# A nanobody at the strand edge of a bacterial toxin

The most distinctive residue of this site was a methionine in a helix near the end of the target, a bacterial toxin. The starting nanobody gathered much of its CDR3 around that flexible, greasy side chain, while CDR1 lay against a nearby strand and CDR2 reached toward the target's N-terminus.

Target sequence: MKQFKWDSTKNAWLKKNRGISFEDILLDIQNGKLLDKVETSNPEKYPGQKIFIVDHDGYCVLVPHIEIDAMIFLKTLFPSRVATKIYKSMLTTASVKKGGKGDR

Starting nanobody: DVQLVESGGGLVHPGGSLRLSCAASGRTSSLLRMGWFRQAPGKDREFVAAIGLLVDTTYYADSVQGRFTISRDNDKNSVYLQMNSLKPEDTAVYYCAASRNSVRPERPSWYDYWGRGTQVTVSS

The predicted pose of the binder on its target:
């Protein structure tokens, strides 16, 4: 199993400002919600960076990271409308509950 | 660009054990999950077990839960299937499979790469 690490100040900022933490991402990965791992589209700006495409509650979250040996350093995360469209067939289908959440 | 090679199949009496291995080679850095499927003569290919390659989450078909254990080497792209308490209904060709995603581990259509298979026969 790879070791996941991140900046604790950045993680706190993400929790506060985006409502998603790196711990949420690890849980998603553990639950089979990792849709893809892709290279950065801008390797000149972000050398060696890869991106996890993660299904978080039916919406794609992109997670830039760097892999060094057995360590993965998570840099940030952001939701993506474009990725949500591209990966739509892989996303979790919302369940209907009593008092449900509505369509997704 | 990814090759999967199974080994460890054979003939065994009911109640016996076997250990299958699958070695992945080629462009393995994109793989996120590996698993095992099986196909008995005249039947559809069925899910057996899967394991995540970043986080070692394991999944098992109900029919093998508690009898089979999937595992992997951290330093290699190899997975193993320890099969205990084997029954005649476990007789099948066992296929290793690998995926560039970690969704729906029981669905063969979500796996990108497949091995050629290894025969397991459980008989008196």

All structures and binding effects here were computed, and none was measured. Numbering is sequential along each chain rather than by an antibody scheme. Each round edited the binder's baseline, the best design up to that point.

## CDR2 and the hydrophobic patch

In simulations of the complex, the first variant, L54→I, was predicted to bind more favorably than the baseline. The leucine had packed on target F52 and made a backbone hydrogen bond with target K2. Isoleucine lost that bond but spread across target K2, F4, L34 and F52, and the broader nonpolar contact probably paid for the loss. The edit was kept.

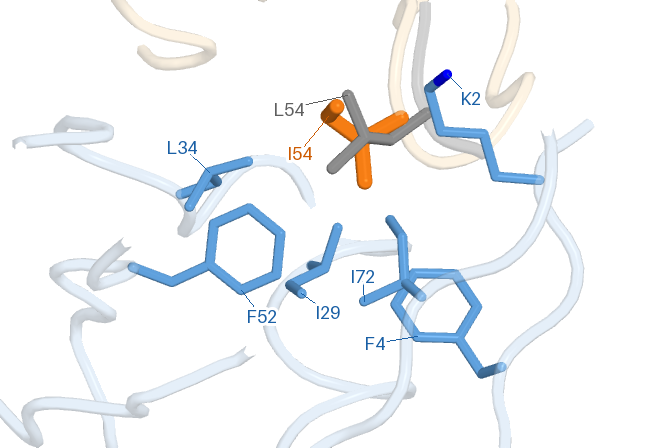
L54→I beside target K2, F4, L34 and F52, with the old side chain gray, the new one orange and target residues blue. These views use one predicted model apiece and draw its polar contacts as dashes; the description keeps to bonds found in a majority of the models.

With G52→L, predicted binding moved upward again. The glycine had made no steady contact, and leucine only brushed target I29, Q30 and G32. Elsewhere, binder I54 regained the K2 backbone bond and binder S102 bonded to the backbone of target G32, though I54 left target L34 and binder T57 stopped packing on target Q30. The benefit may have come from reseating the loops. This edit also stayed.

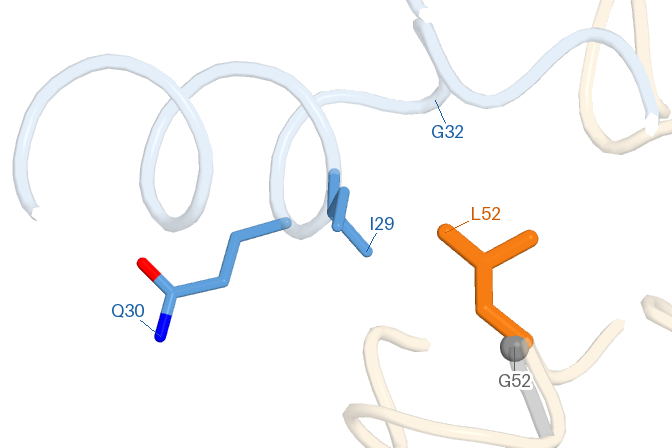
G52→L near target I29, Q30 and G32.

## The margins of the site

Carrying R104→L in CDR3, the binder formed a far weaker predicted interaction than the baseline. The arginine had only grazed target S89, M90 and L91, yet the variant found no reliable pose. Such light contact does not explain so large a loss.

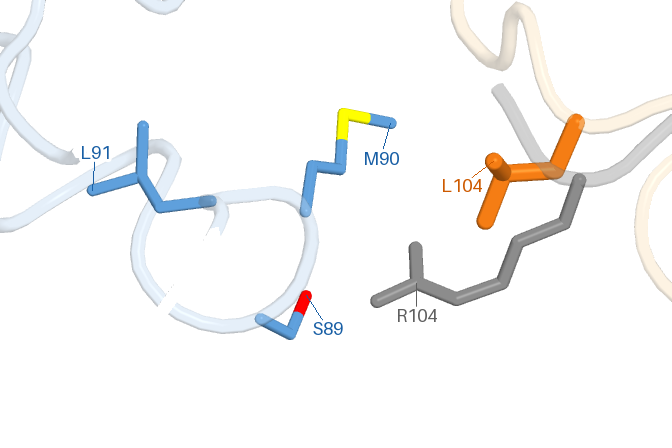
R104→L laid onto the earlier design's pose, near target S89, M90 and L91.

The CDR1 variant S29→W was computed to bind about as favorably as the baseline. A backbone hydrogen bond to target K37 gave way to packing on target E39 and K50, and binder L32 picked up K37. The trade seemed even, and serine stayed.

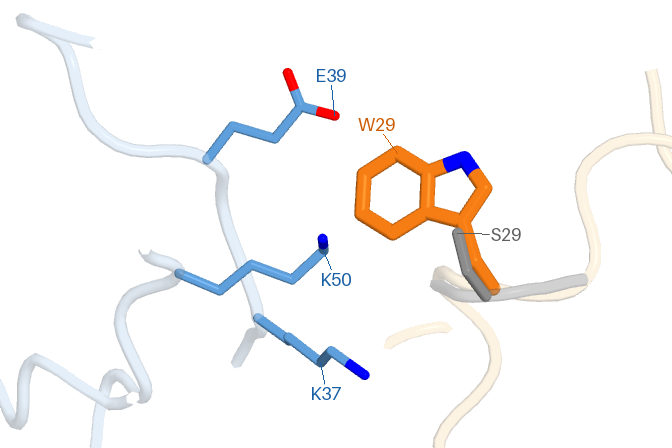
S29→W among target K37, E39 and K50.

## The strand edge and its flanks

Modelled binding after L32→V/R100→Y/S102→A fell steeply, and the binder could not be placed with confidence. Binder L32 had packed on target L34 and D36, R100 had brushed target L35 and D36, and S102 had hydrogen-bonded to the backbone of target G32 and L34. Losing the serine hydroxyl was a plausible cause, but the edits could not be separated.

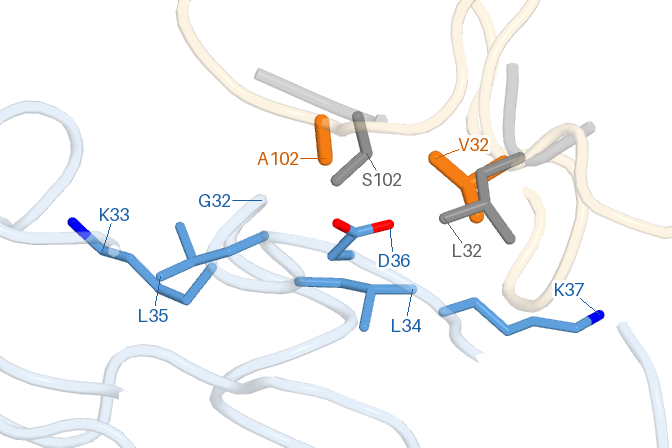
S102→A and L32→V along the target stretch from G32 to K37.

With V55→I in CDR2, the predicted interaction was much weaker than the baseline's. Both side chains packed on target F4, I29 and Q30, so the contacts offered no explanation. Perhaps the pocket had no room for another carbon.

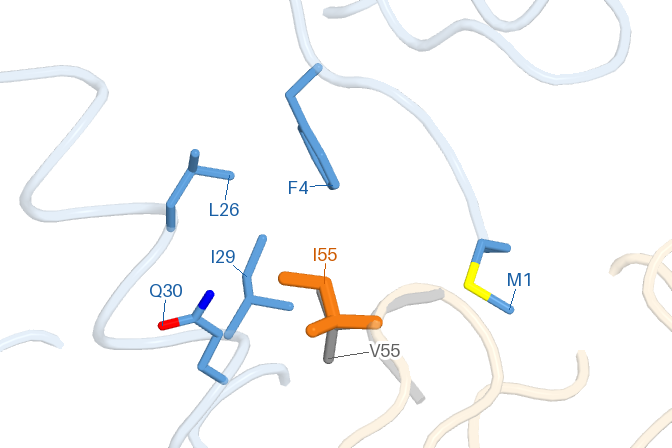
V55→I against target F4, I29 and Q30.

In simulation, the CDR3 variant N101→F was predicted to bind far less favorably. Asparagine had packed on target L35 and M90, whereas phenylalanine kept only M90. Next door, binder S102 lost its packing on target G32 and L34 and its backbone pairing with L34, suggesting that the ring levered the loop off the strand.

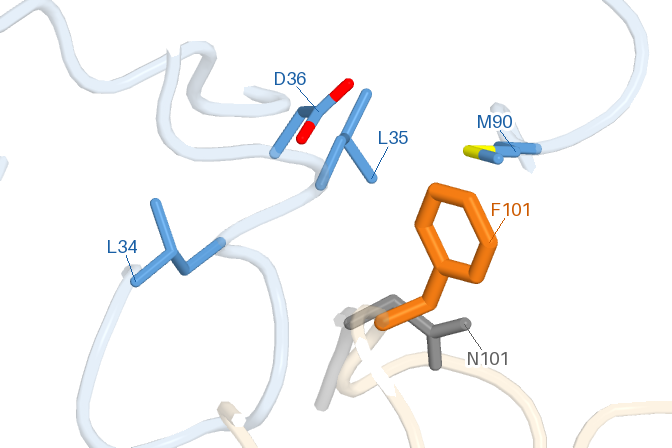
N101→F near target L35 and M90.

Per the model, predicted binding after R104→W moved downward. Tryptophan packed on target M90 in place of arginine's light touch on target S89, M90 and L91. As with leucine, a hydrophobic replacement lost ground, so this helix end may prefer a flexible, polar partner.

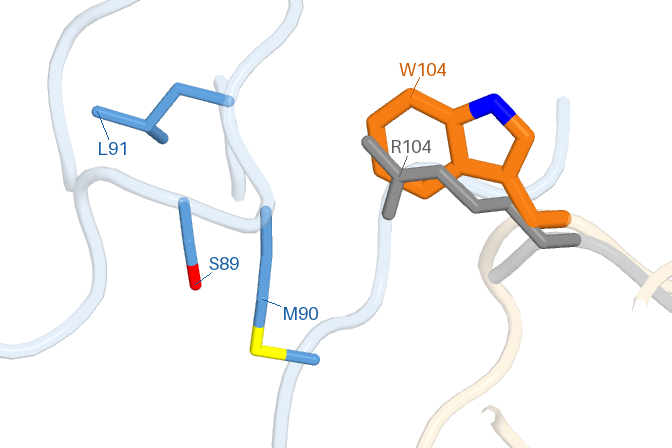
R104→W beside target S89, M90 and L91.

Carrying L32→N, the binder formed a weaker predicted interaction. Asparagine still packed on target L34 but let go of target D36, and binder S102 lost its bond to target G32. A polar amide was probably a poorer cover for this strand than leucine.

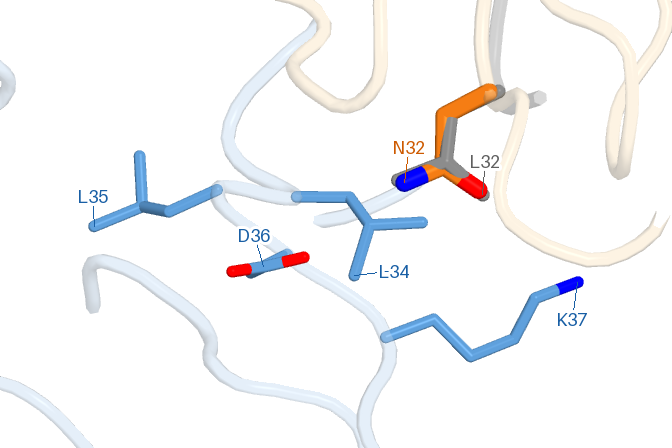
L32→N over target L34 and D36.

The N101→W variant was expected from simulation to bind far less favorably than the baseline. Tryptophan held target M90 and exchanged target L35 for D36, while binder S102 lost the same packing and backbone pairing as with phenylalanine. Again a large ring appeared to dislodge its neighbor.

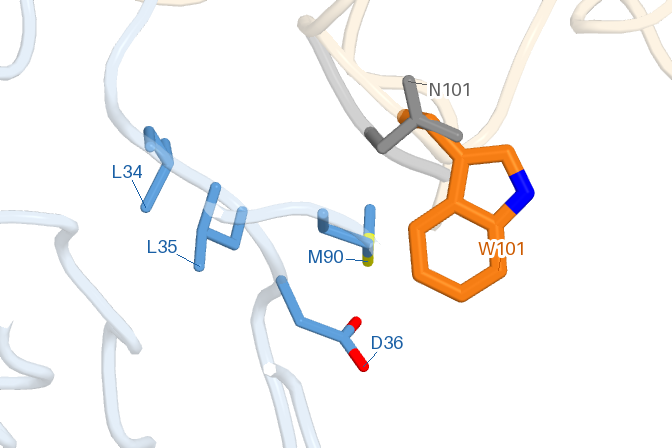
N101→W near target L35, D36 and M90.

Computed binding after R33→A/N101→H/R107→L declined. Binder positions 33 and 107 made no steady target contact before or after. Histidine packed on target M90 and bonded to the backbone of target L35, but binder S102 lost its bond to target G32 and its packing on G32 and L34. No single edit could be blamed.

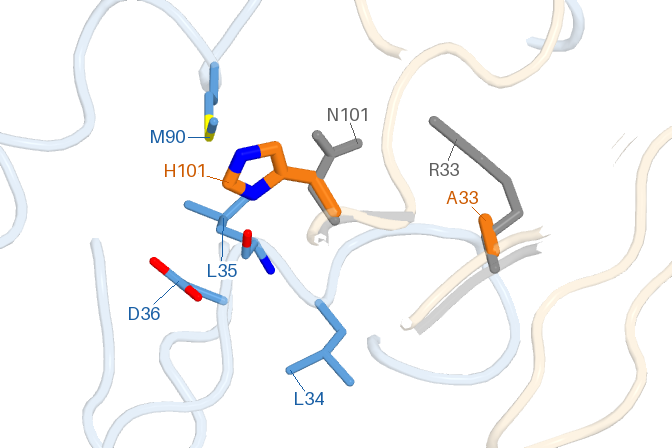
N101→H and R33→A, with target L34, L35, D36 and M90.

With S102→N, the predicted interaction was far weaker, and no dependable pose emerged. Serine had sat close against target G32 and L34, bonding to their backbone. Asparagine can also donate hydrogen bonds, but its longer amide probably could not fit that spacing.

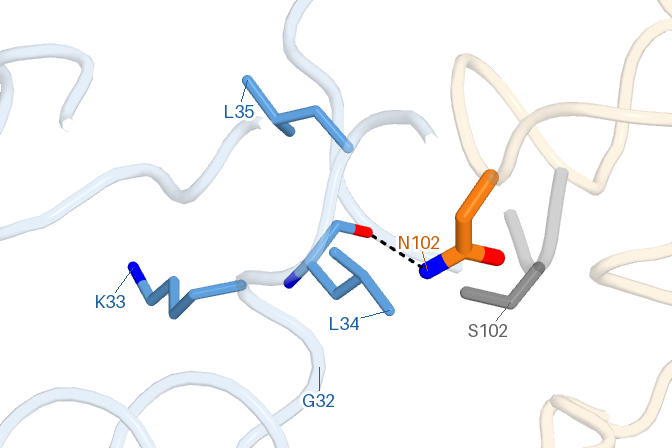
S102→N beside target G32, K33, L34 and L35.

The I54→L/N101→H/S102→T variant was predicted to bind more favorably than the baseline. The restored leucine kept the backbone bond with target K2 and packing on target F52, gave up target F4, and packed on target K2 and I72. Histidine packed on target L35 and M90, as asparagine had. Threonine, which retains a hydroxyl, preserved the bonds to target G32 and L34 but no longer packed on L34. The credit belonged to the set, and all three were carried forward.

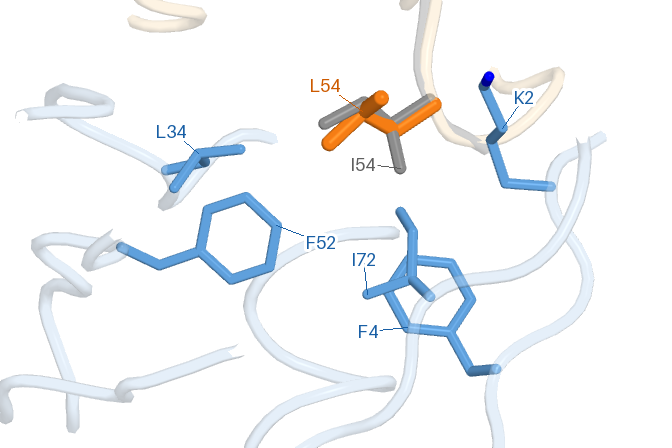
I54→L among target K2, F4, F52 and I72.

## CDR2 and the neighboring loops

Per the model, L54→P moved predicted binding downward. Proline kept the backbone bond with target K2 but lost all of leucine's packing on target K2, F52 and I72. Its compact ring presumably could not reach into the patch.

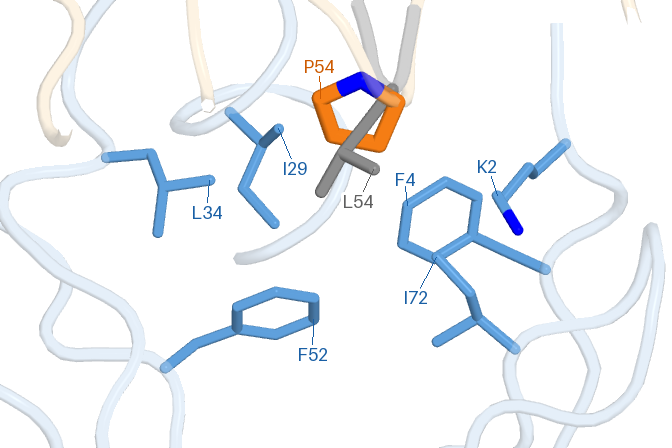
L54→P near target K2, F52 and I72.

Carrying S29→Q/L32→I/L54→N, the binder formed a far weaker predicted interaction and had no trustworthy pose. The original residues had held target K37, L34 and D36 from CDR1, and target K2, F52 and I72 from CDR2. An amide in the hydrophobic patch was a likely liability, though it was never tested alone.

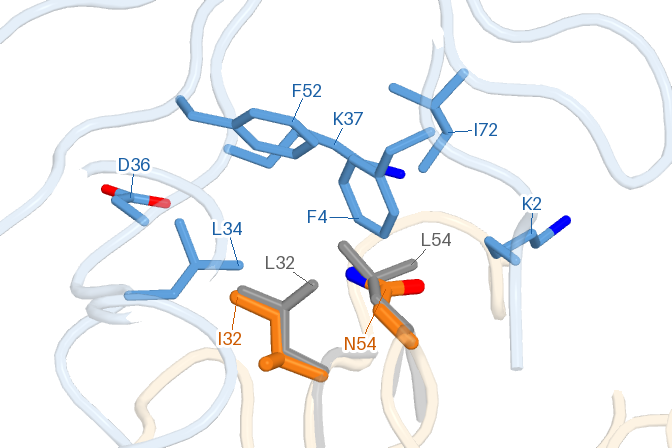
L54→N and L32→I laid onto the earlier design's pose, with target K2, L34, D36, F52 and I72.

The CDR3 variant R100→M was computed to bind about as well as the baseline. Both side chains merely skimmed target L35 and D36, so the positive charge apparently contributed little despite the nearby aspartate. Arginine was retained.

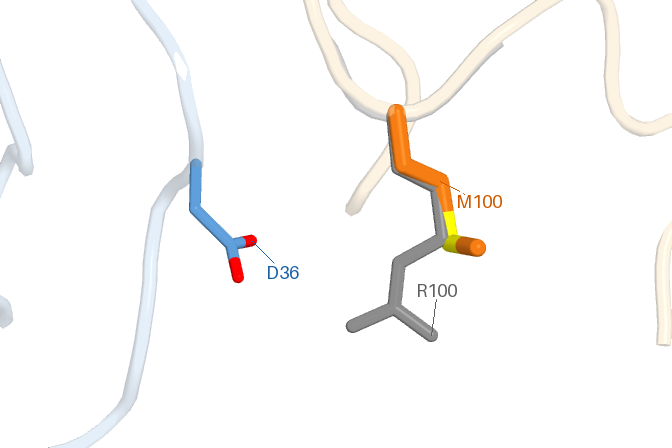
R100→M near target D36.

Modelled binding after L52→S/L54→T/V55→Y dropped sharply, leaving the binder's placement uncertain. Binder L52 had brushed target I29, Q30 and G32, L54 had packed on target K2, F52 and I72, and V55 on target F4, I29 and Q30. Either the smaller polar residues or tyrosine's bulk could have spoiled the fit.

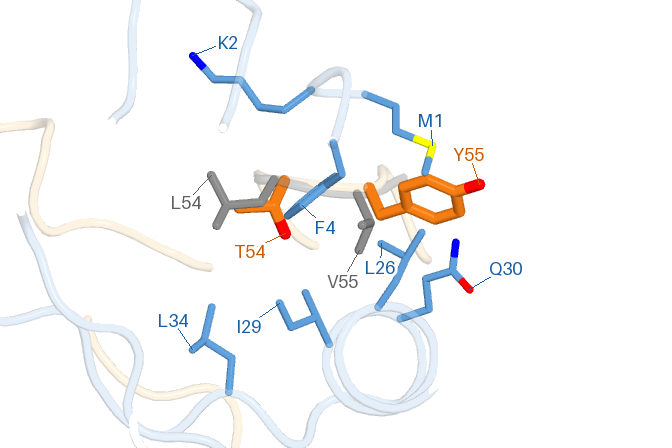
V55→Y and L54→T laid onto the earlier design's pose, with target K2, F4, I29 and Q30.

With L52→I, the predicted interaction roughly matched the baseline's. Isoleucine made the same glancing contact with target I29, Q30 and G32, suggesting that branching mattered little here. Leucine stayed.

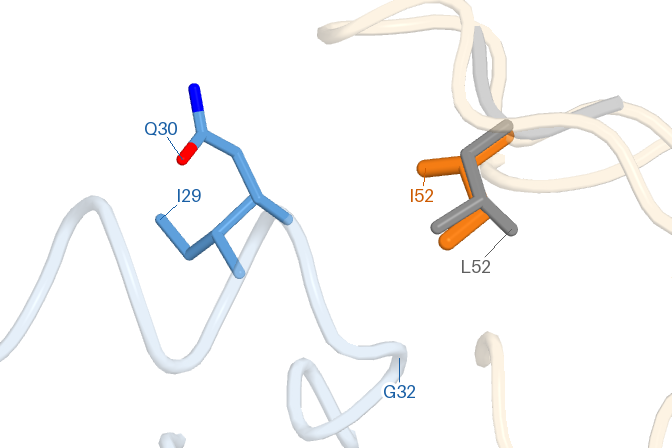
L52→I near target I29, Q30 and G32.

## The assembled interface

The best design came from round 13 and differed from the start by G52→L/N101→H/S102→T, with position 54 back at leucine. It was predicted to bind far better than the starting nanobody, through a confidently modelled interface.

Final nanobody: DVQLVESGGGLVHPGGSLRLSCAASGRTSSLLRMGWFRQAPGKDREFVAAILLLVDTTYYADSVQGRFTISRDNDKNSVYLQMNSLKPEDTAVYYCAASRHTVRPERPSWYDYWGRGTQVTVSS

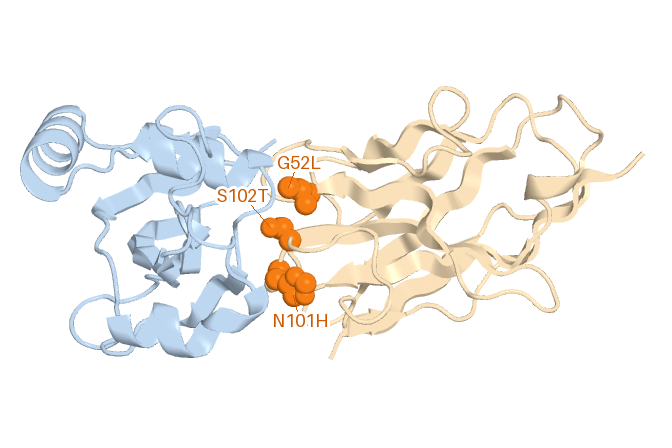
The final complex, with the target pale blue, the binder pale orange and side chains that differ from the start as orange spheres.

The predictions favored a small hydroxyl residue, serine or threonine, at binder position 102, bonding to the backbone of target G32 and L34. Beside it, position 101 accommodated asparagine or, in the final combination, histidine against target L35 and M90. Binder V103 and W110 also packed on M90 but were never varied. Arginine was preferred at 104, where it ended up bonded to the backbone of target S89.

In CDR2, the predictions favored fitted aliphatic side chains: leucine or isoleucine at 52, the same at 54 against target F52, and valine at 55 against target F4, I29 and Q30. In CDR1, leucine suited position 32 over target L34 and D36, while 29 and CDR3 position 100 each tolerated a substitution. The choices to avoid, by these predictions, were large aromatics at 101, asparagine at 102 or 32, hydrophobic replacements at 104, proline at 54 and even slightly more bulk at 55.